Researcher: The target is sugar fermentation stimulation protein B: MKNQFVDWHSADIIAALRKKGTSLAAVSRSAGLSSSTLANALSRPWPKGERLIAEALGIDPWVIWPSRYHDPVTHEFIDRRRSIRQR

The starting binder is an antibody Fv: VH: QVQLVQSGAEVKKPGASVKVSCKASGYDFDDFYLHWVRQAPGQGLEWMGRISTLTGTAKYAPRLQDRVTMTRDTSTSTVYMELSSLRSEDTAVYYCARLDDYFPSSSDNLDYWGQGTTVTVSS VL: DVVMTQSPLSLPVTLGQPASISCKSSQSVLYYGLYDRLNWFQQRPGQSPRRLIYKASNRASGVPDRFSGSGSGTDFTLKISRVEAEDVGVYYCMQMAHLPFTFGQGTRLEIK

A model of the two together, with the target as the first chain:
């Protein structure tokens, strides 16, 4: 099914975390990061930060940020975990 | 090559616990969930849960939630599944598996299964 | 839990003939509007399962092209265009759209 790959708004991400009884700051601290560090994933591509947020929500990162995980022209999925680890 | 190698067969009495290991090799251990699936003799497949090897956080099938614990050891690239308060109904082959299914055109779309660990619960 | 219902549960097939297995889910398995998260697995006698199909219709690497998957939403089909002796085994559909993930009951394929 074709769908515009529309990323969640940052406010919706924050609200979803609160509905799960947590917060960006709490997830960040649980990962051994400063309270503010994980918020950087909301602003720019960061695969590890994206996965930490997504796991706290119980979903995959490409659900939250489809634009970060698909080629903008072909719409083919890009595995950012592997593309960052260039051989 | 990607490999998942499980610990050996176990015979247990009702009420005991069993802990099955699954050692991963051939890929970056913390990049993938590992799932546990069991199969009672002559029966179908039952999903038990999955663990994030990145965070150590697990999700369990609700029917087993009170008795199952999944853990990982990143230093040995090993996942463990522990099932407590065993009953005869827990007699099954237990599989660990890497089941990622989203990434097209990649070996990461391949599933990898351990060889299975037979657990027999008998009085 | 999403219930996955397969039919038939037993499927005797003459060698070289087509086979078709239905899998129906009690809820849509469309994963967050992106794709149907429906897998098909084959388990040969005495072996671990292996995936044949992911995302309802994509053949896994190394799977012969006589296997195909189709369907969307709640209704899915696995087809084998010409059954070979090596196809004997049990076939399972599995949804991965909703926790807990669930399998169909299995369809036992046999050569008659």
């Amino acid at each position: 099914m074709k769908n515009q790959f529309v990323d969640w708004h940052s406010a919706d991400i924050i609200a979803a975390l609160r509905k799960k009884g947590t917060s960006l700051a709490a997830v960040s601290r649980s990962a051994g990061l400063s309270s503010s560090t994980l918020a950087n994933a909301l602003s720019r591509p960061w695969p590890k930060g994206e996965r930490l947020i997504a796991e706290a929500l119980g979903i995959d990162p490409w659900v939250i940020w489809p634009s970060r995980y698909h080629d903008p022209v072909t719409h083919e999925f890009i595995d950012r975990r592997r593309s960052i680890r260039q051989r | 090559q990607v490999q998942l190698v499980q610990s050996g067969a176990e015979v247990k009495k009702p009420g005991a616990s069993v802990k099955v290991s699954c050692k991963a090799s051939g890929y970056d251990f913390d990049d993938f969930y590992l799932h546990w699936v069991r199969q009672a003799p002559g029966q179908g497949l039952e999903w038990m849960g999955r663990i994030s090897t990145l965070t150590g956080t697990a999700k369990y099938a609700p029917r087993l939630q009170d008795r199952v614990t999944m853990t990982r050891d990143t230093s040995t690239s090993t996942v463990y599944m522990e099932l407590s308060s065993l009953r005869s109904e827990d007699t099954a082959v237990y599989y660990c598996a890497r089941l990622d299914d989203y990434f097209p055109s990649s070996s990461d779309n391949l599933d990898y299964w351990g060889q299975g660990t037979t657990v027999t619960v008998s009085s | 839990d999403v219930v996955m219902t397969q039919s038939p549960l037993s499927l005797p097939v003459t060698l070289g003939q087509p086979a078709s297995i239905s899998c129906k889910s009690s809820q849509s398995v469309l994963y967050y509007g992106l794709y149907d998260r429906l897998n098909w697995f084959q388990q040969r006698p005495g072996q671990s399962p292996r995936r044949l199909i992911y995302k309802a219709s994509n053949r896994a690497s190394g799977v012969p092209d006589r296997f195909s998957g189709s369907g969307s939403g709640t209704d899915f089909t696995l087809k084998i265009s010409r059954v070979e002796a090596e196809d004997v085994g049990v076939y399972y559909c599995m949804q991965m759209a909703h926790l807990p993930f669930t399998f169909g009951q299995g369809t036992r394929l046999e050569i008659k």

Where do they meet?

Modeller: All structures and binding outcomes here are computed, not measured. Binder residues carry HC or LC, for heavy or light chain; unlabelled residues are the target's. Numbering is sequential along each chain. The starting site mixes charged residues, including Arg51, Glu55, Asp60 and Arg81, with hydrophobic Trp62, Val63 and Phe77. Each candidate is built on and compared with the reference, the best design so far.

Researcher: HC Thr55 in CDR-H2 hydrogen-bonds to Glu55. In CDR-L1, LC Tyr31 hydrogen-bonds to Asp60 and LC Tyr35 grazes Trp62. Does HC T55F + LC Y31H + LC Y35W lose affinity?

Modeller: Yes, a large loss is predicted, with no reliable binding arrangement. Phenylalanine cannot keep the hydrogen bond to Glu55, which may contribute.

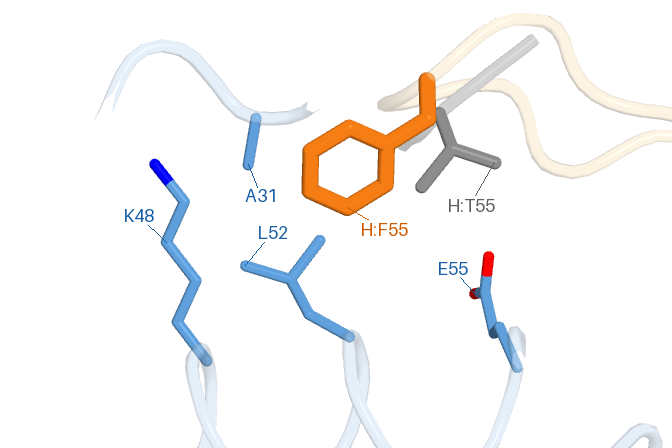
HC T55F on the reference pose near Lys48, Leu52 and Glu55, with the old side chain gray, the new orange and target residues blue. Here and below, any dashes link polar atoms that lie close in one sampled model; the text goes by what most predictions agree on, which may be fewer bonds.

Researcher: The backbone of HC Asp31 in CDR-H1 bonds to Arg51. HC Tyr102 in CDR-H3 contacts Trp62, His70 and Phe77, and LC Leu34 touches Phe5, Trp62 and Val63. Is HC D31E + HC Y102W + LC L34Y worth it?

Modeller: Not for binding; little change is expected, so the reference stays. HC Glu31 reaches Arg81 and Arg82, HC Trp102 meets Arg51 and Pro61, and LC Tyr34 touches Lys2 and Trp62. The larger side chains seem to trade contacts without net benefit.

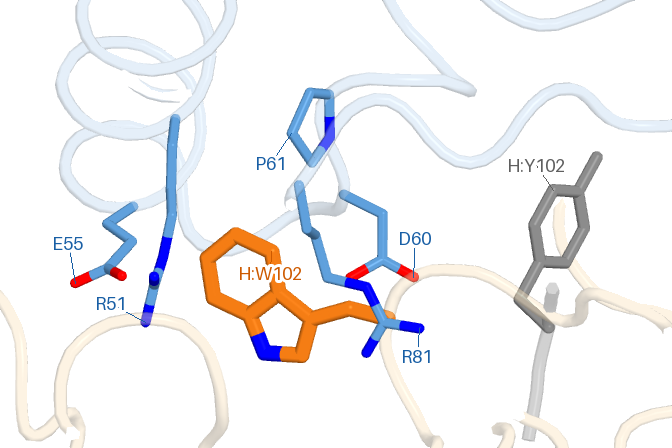
HC Y102W near Arg51 and Pro61, with the reference overlaid on the new pose.

Researcher: HC Leu54 rests against Arg51, which HC Asp31 also contacts, and HC Phe103 against Phe77, Asp79 and Arg81. Judge HC D31E + HC L54E + HC F103S: does binding drop?

Modeller: Yes, predicted binding drops. In a shifted pose, HC Glu31 forms salt bridges with Arg82 and Arg85, and HC Glu54 with Arg51. However, HC Glu54 also approaches Glu55, and HC Ser103 hardly reaches the target. Repulsion and lost packing may outweigh the bridges.

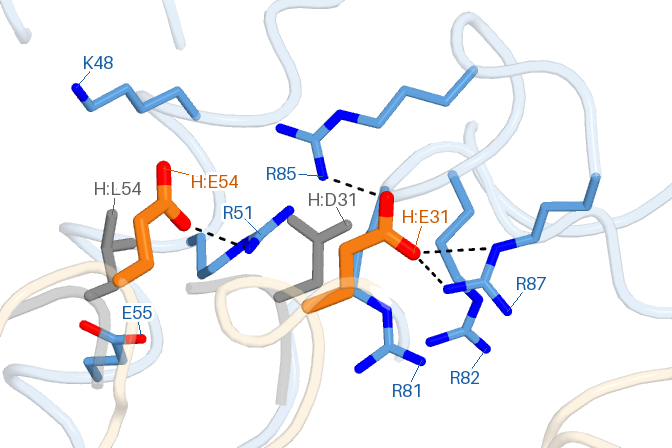
HC D31E + HC L54E among Arg51, Glu55, Arg82 and Arg85.

Researcher: In CDR-H3, HC Asp101 has no stable partner, HC Phe103 covers Phe77, and HC Asp108 pairs with Arg82. Which way does HC D101S + HC F103Y + HC D108Y shift affinity?

Modeller: Downward, by prediction. The binder moves, HC Tyr103 settles against Tyr69, Asp79 and Arg80, and HC Tyr108 finds no lasting contact. Removing two acids near an arginine-rich stretch is plausibly costly.

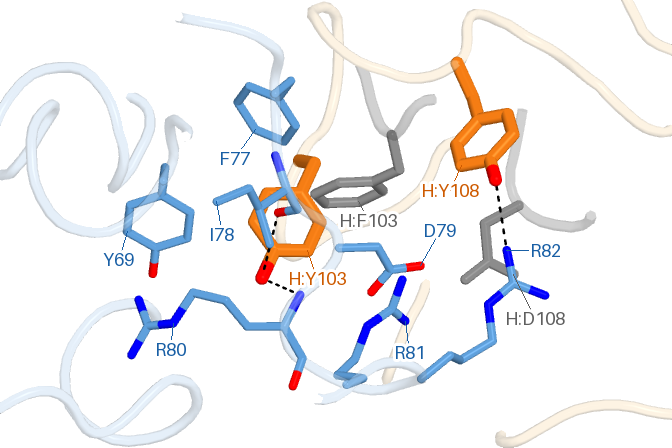
HC F103Y + HC D108Y with Tyr69, Asp79 and Arg82, the reference overlaid on the new pose.

Researcher: HC Tyr102 and HC Phe103 share Phe77, while LC Tyr31 bonds to Asp60. Does HC Y102L + HC F103K + LC Y31F lose affinity?

Modeller: Yes, modelled affinity falls sharply. No dependable complex emerges to explain it, though losing two aromatic rings from CDR-H3 could undermine its packing.

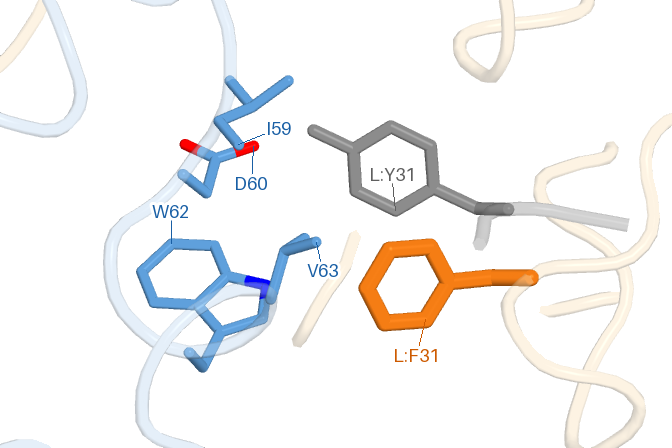
LC Y31F on the reference pose beside Asp60, Trp62 and Val63.

Researcher: HC Ser52 hydrogen-bonds to Glu55, HC Asp100 forms a salt bridge with Arg81, and LC Gly33 has no regular partner. Is HC S52D + HC D100T + LC G33Y worth making?

Modeller: Probably not; binding is predicted to fall steeply, and the pose is uncertain. Placing an acid by Glu55 while removing the Arg81 bridge may spoil the charge match.

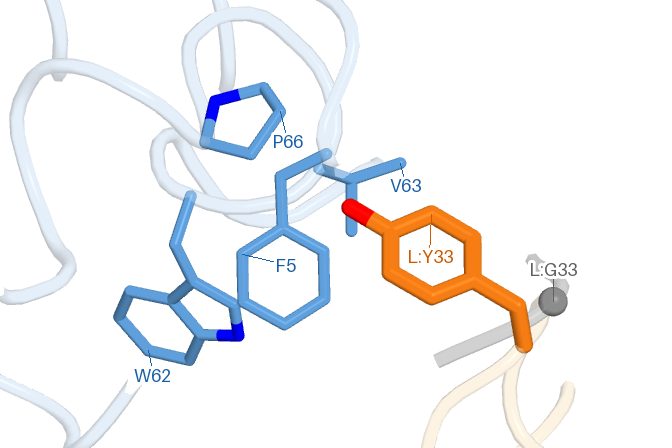
LC G33Y with Phe5, Trp62, Val63 and Pro66.

Researcher: HC Asp31 still contacts Arg51, HC Phe103 the Phe77 patch, and LC Leu34 Phe5, Trp62 and Val63. Judge HC D31E + HC F103P + LC L34Y: does binding drop?

Modeller: No, predicted binding climbs, and this becomes the reference. In a shifted pose, HC Glu31 hydrogen-bonds to Ser83 and the Arg82 backbone, HC Pro103 lies against Trp62 and Phe77, and LC Tyr34 bonds to the Gln4 backbone. Proline may stiffen the loop while offering the aromatics a nonpolar ring, though its effect is not isolated.

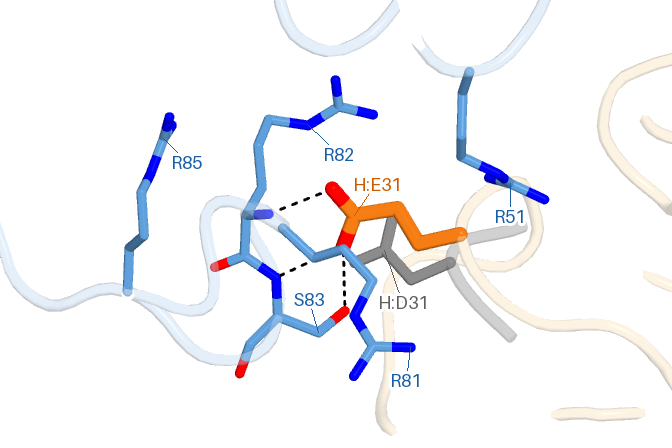
HC D31E with Arg51, Arg81, Arg82 and Ser83.

Researcher: HC Leu54 now touches Lys48, Arg51 and Leu52; HC Tyr102 sits among Trp62, Phe77, Asp79 and Arg81; LC Tyr31 bonds to Asp60. Predict the direction for HC L54A + HC Y102L + LC Y31F.

Modeller: Downward; a large affinity loss is expected, without a trustworthy pose. Shrinking two packing side chains and removing a hydroxyl may loosen three loops at once.

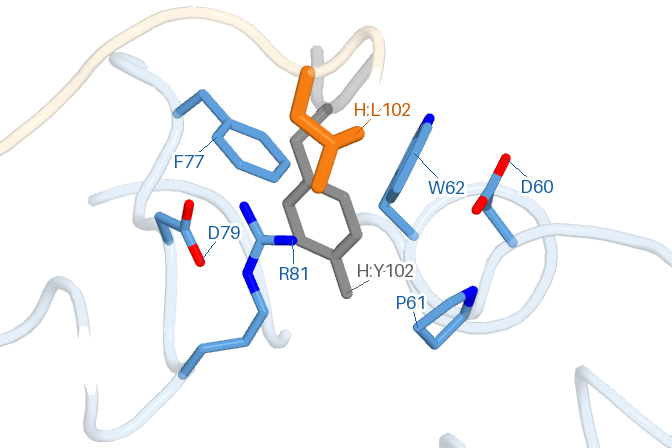
HC Y102L on the reference pose among Trp62, Phe77, Asp79 and Arg81.

Researcher: HC Tyr33 leans on Glu55, HC Tyr102 lies between Trp62 and Arg81, and LC Tyr32 covers Ile59 and Val63. Does HC Y33K + HC Y102R + LC Y32I lose affinity?

Modeller: Yes, a loss is predicted. HC Lys33 disengages and LC Ile32 only skims the target. HC Arg102 pairs with Asp79 but sits near Arg81, so this mixed-charge pocket probably suits a neutral ring better.

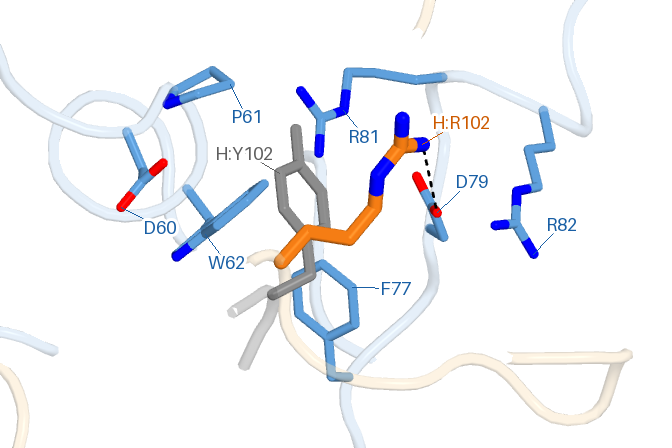
HC Y102R beside Trp62, Asp79 and Arg81.

Researcher: HC Tyr102 and HC Pro103 both touch Trp62 and Phe77, while LC Tyr35 brushes Trp62. Is HC Y102W + HC P103R + LC Y35F worthwhile?

Modeller: Probably not; much weaker binding is predicted. Both new rings meet Trp62 and Phe77, but the pose moves and HC Glu31 loses Arg82. HC Arg103 bridges to Asp79 close to Arg81, so repulsion or the loss of proline's constraint may be responsible.

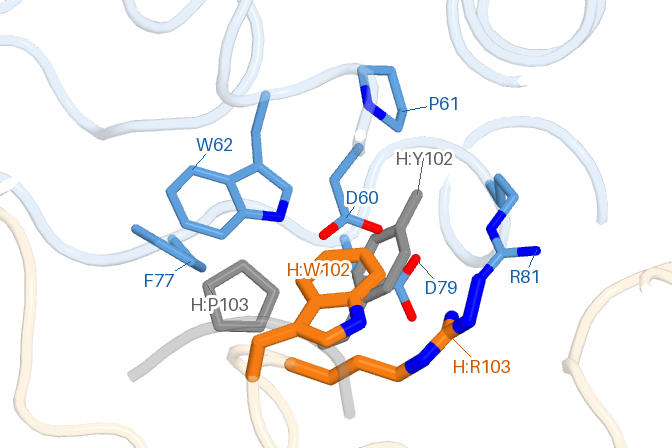
HC Y102W + HC P103R among Trp62, Phe77, Asp79 and Arg81.

Researcher: HC Glu31 bonds to Arg82 and Ser83, HC Thr55 to Glu55, and HC Tyr102 occupies the Trp62 pocket. Judge HC E31W + HC T55V + HC Y102L: does binding drop?

Modeller: Yes, computed binding drops heavily. The binder repositions, with HC Trp31 against Pro47, Lys48 and Arg81. HC Val55 has no hydroxyl for Glu55, and HC Leu102 retains only Arg81. Lost hydrogen bonds and thinner packing likely both matter.

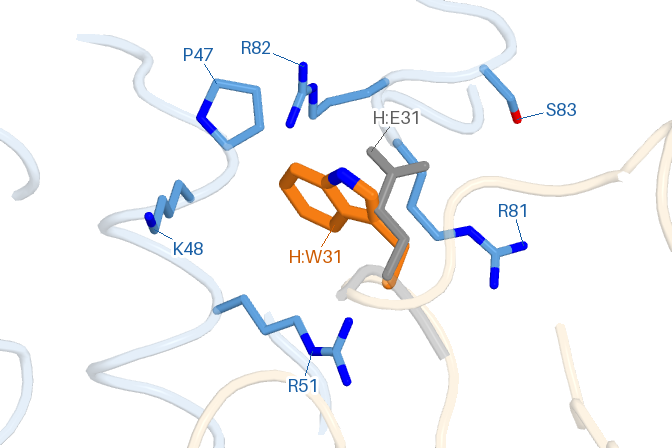
HC E31W near Pro47, Lys48, Arg51 and Arg81.

Researcher: The backbone of HC Asp28 in CDR-H1 bonds to Ser83, and HC Tyr102 and HC Pro103 cover Trp62 and Phe77. Which way does HC D28W + HC Y102F + HC P103I move affinity?

Modeller: Neither way; predicted affinity is about unchanged, and the reference stands. HC Trp28 contacts Arg82 and Ser83, HC Phe102 meets Pro61 and Trp62, and HC Ile103 touches Phe77 and Arg81. This packing may offset the bonds HC Glu31 loses to Ser83.

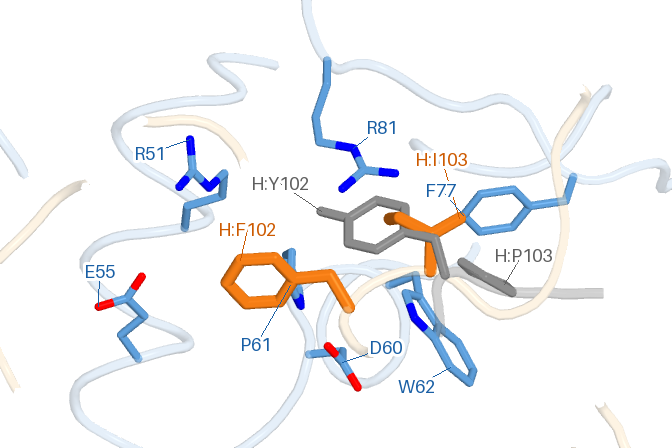
HC Y102F + HC P103I near Pro61, Trp62 and Phe77, with the reference overlaid on the new pose.

Researcher: HC Pro103 rests on Trp62 and Phe77; farther along CDR-H3, HC Asn109 and HC Leu110 lack stable target contacts. Does HC P103Y + HC N109A + HC L110E lose affinity?

Modeller: Yes, it is expected to. HC Tyr103 moves to Pro47, Tyr69, Asp79 and Arg81, while CDR-H1 loses contacts from Arg81 to Ser83. The bulky ring may displace the binder, though the other mutations could reshape the loop.

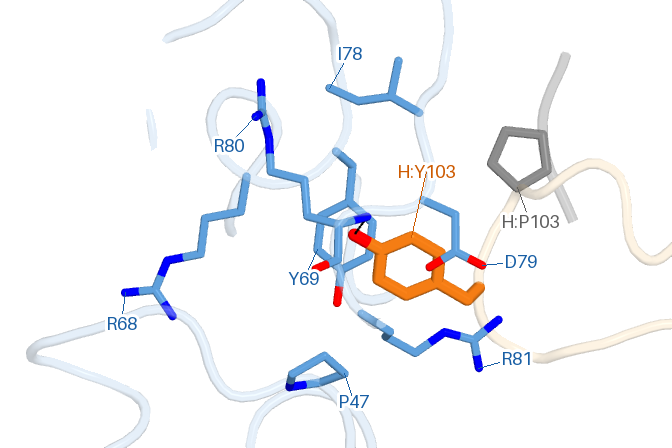
HC P103Y near Pro47, Tyr69 and Asp79, with the reference overlaid on the new pose.

Researcher: HC Tyr102 touches Trp62, Phe77, Asp79 and Arg81, whereas HC Ser107 and HC Asp108 currently have no firm partner. Is HC Y102W + HC S107K + HC D108N worth it?

Modeller: Probably, yes. A gain in binding is predicted, and all three carry forward. HC Trp102 keeps those neighbours, adds Pro61 and Tyr69, and hydrogen-bonds to Asp60. HC Asn108 rests on Ile84, which HC Lys107 grazes. The broad indole with its NH donor seems to suit the pocket, although earlier candidates containing it bring no gain, so context matters.

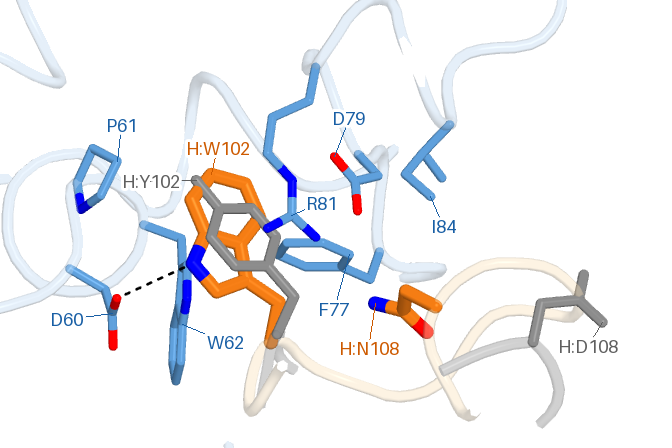
HC Y102W + HC D108N with Asp60, Trp62, Phe77 and Ile84.

Researcher: HC Trp102 fills that pocket, HC Tyr33 touches Glu55, and LC Tyr32 touches Ile59 and Val63. Predict the direction for HC Y33N + HC W102V + LC Y32L.

Modeller: Downward; modelled affinity drops. In an altered pose, HC Asn33 bonds to Arg51 and LC Leu32 contacts Lys2 and Ile59. HC Val102 keeps only Trp62 and Phe77, and is probably too small to span the pocket.

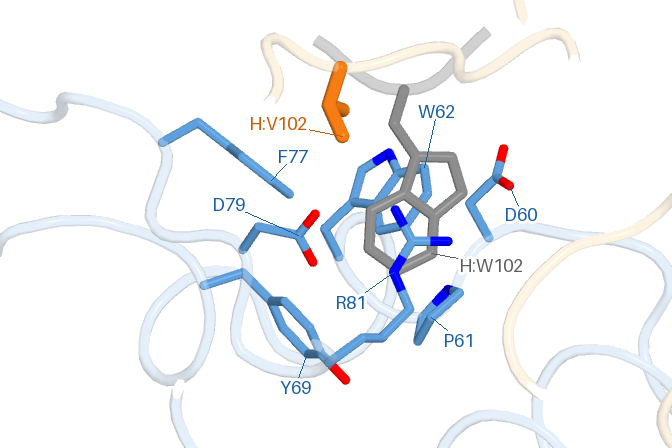
HC W102V among Asp60, Trp62, Tyr69 and Phe77.

Researcher: HC Thr55 bonds to Glu55. LC Tyr31 bonds to Asp60 and touches Trp62 and Val63, while LC Ala97 in CDR-L3 has no persistent contact. Does HC T55S + LC Y31A + LC A97V lose affinity?

Modeller: No, it gains predicted affinity and becomes the reference. HC Ser55 preserves the Glu55 bond. Neither LC Ala31 nor LC Val97 engages the target, but LC Tyr32 takes over the Asp60 hydrogen bonds and HC Asp30 gains a salt bridge with Lys48. The smaller alanine may make room for its neighbour.

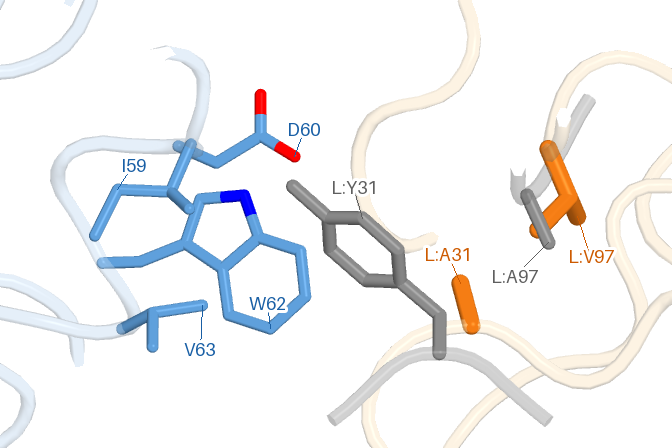
LC Y31A + LC A97V with Ile59, Asp60, Trp62 and Val63.

Researcher: HC Phe32 lies against Arg81, HC Asp101 sits near the similarly charged Asp60, and LC Tyr34 touches Gln4. Judge HC F32N + HC D101R + LC Y34S: does binding drop?

Modeller: Yes, a steep drop is predicted. The binder shifts, HC Asn32 bonds through its backbone to Arg51, and LC Ser34 just reaches Phe77. HC Arg101 now neighbours Arg81, apparently exchanging one repulsion for another. HC Asp100 loses its bridge, and HC Trp102 its Asp60 bond and Phe77 contact.

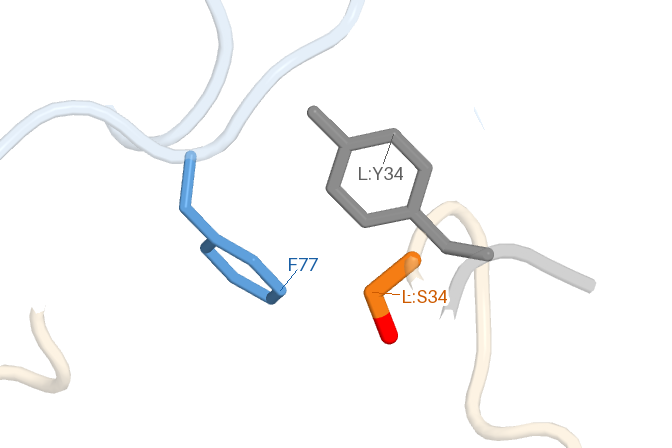
LC Y34S near Phe77, with the reference overlaid on the new pose.

Researcher: Which design is best overall?

Modeller: The one carrying HC D31E + HC T55S + HC Y102W + HC F103P + HC S107K + HC D108N + LC Y31A + LC L34Y + LC A97V. It is predicted to bind far better than the start, with a confidently modelled interface: VH: QVQLVQSGAEVKKPGASVKVSCKASGYDFDEFYLHWVRQAPGQGLEWMGRISTLSGTAKYAPRLQDRVTMTRDTSTSTVYMELSSLRSEDTAVYYCARLDDWPPSSKNNLDYWGQGTTVTVSS VL: DVVMTQSPLSLPVTLGQPASISCKSSQSVLAYGYYDRLNWFQQRPGQSPRRLIYKASNRASGVPDRFSGSGSGTDFTLKISRVEAEDVGVYYCMQMVHLPFTFGQGTRLEIK

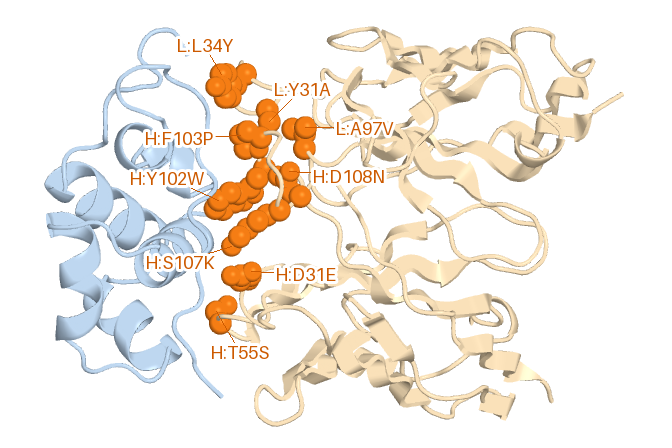
The final complex, with the target pale blue, the binder pale orange and mutated side chains as orange spheres.

Researcher: What does this target want from a binder?

Modeller: The predictions favor a large aromatic at HC 102, ideally tryptophan spanning Trp62, Phe77 and Arg81 and bonding to Asp60, beside a compact nonpolar residue such as HC Pro103. Around that core, they favor small hydroxyl side chains at HC 52 and HC 55 for Glu55, hydrophobic HC Leu54 against Arg51 and Leu52, and acids at HC 30 and HC 100 for Lys48 and Arg81. Asp60 also takes a salt bridge from LC Arg37 and a tyrosine donor, here LC Tyr32.

They disfavor aliphatic residues at HC 102, positive charges from HC 101 to HC 103, and acids or nonpolar replacements facing Glu55. Because the mutations come in groups, each individual preference remains an inference.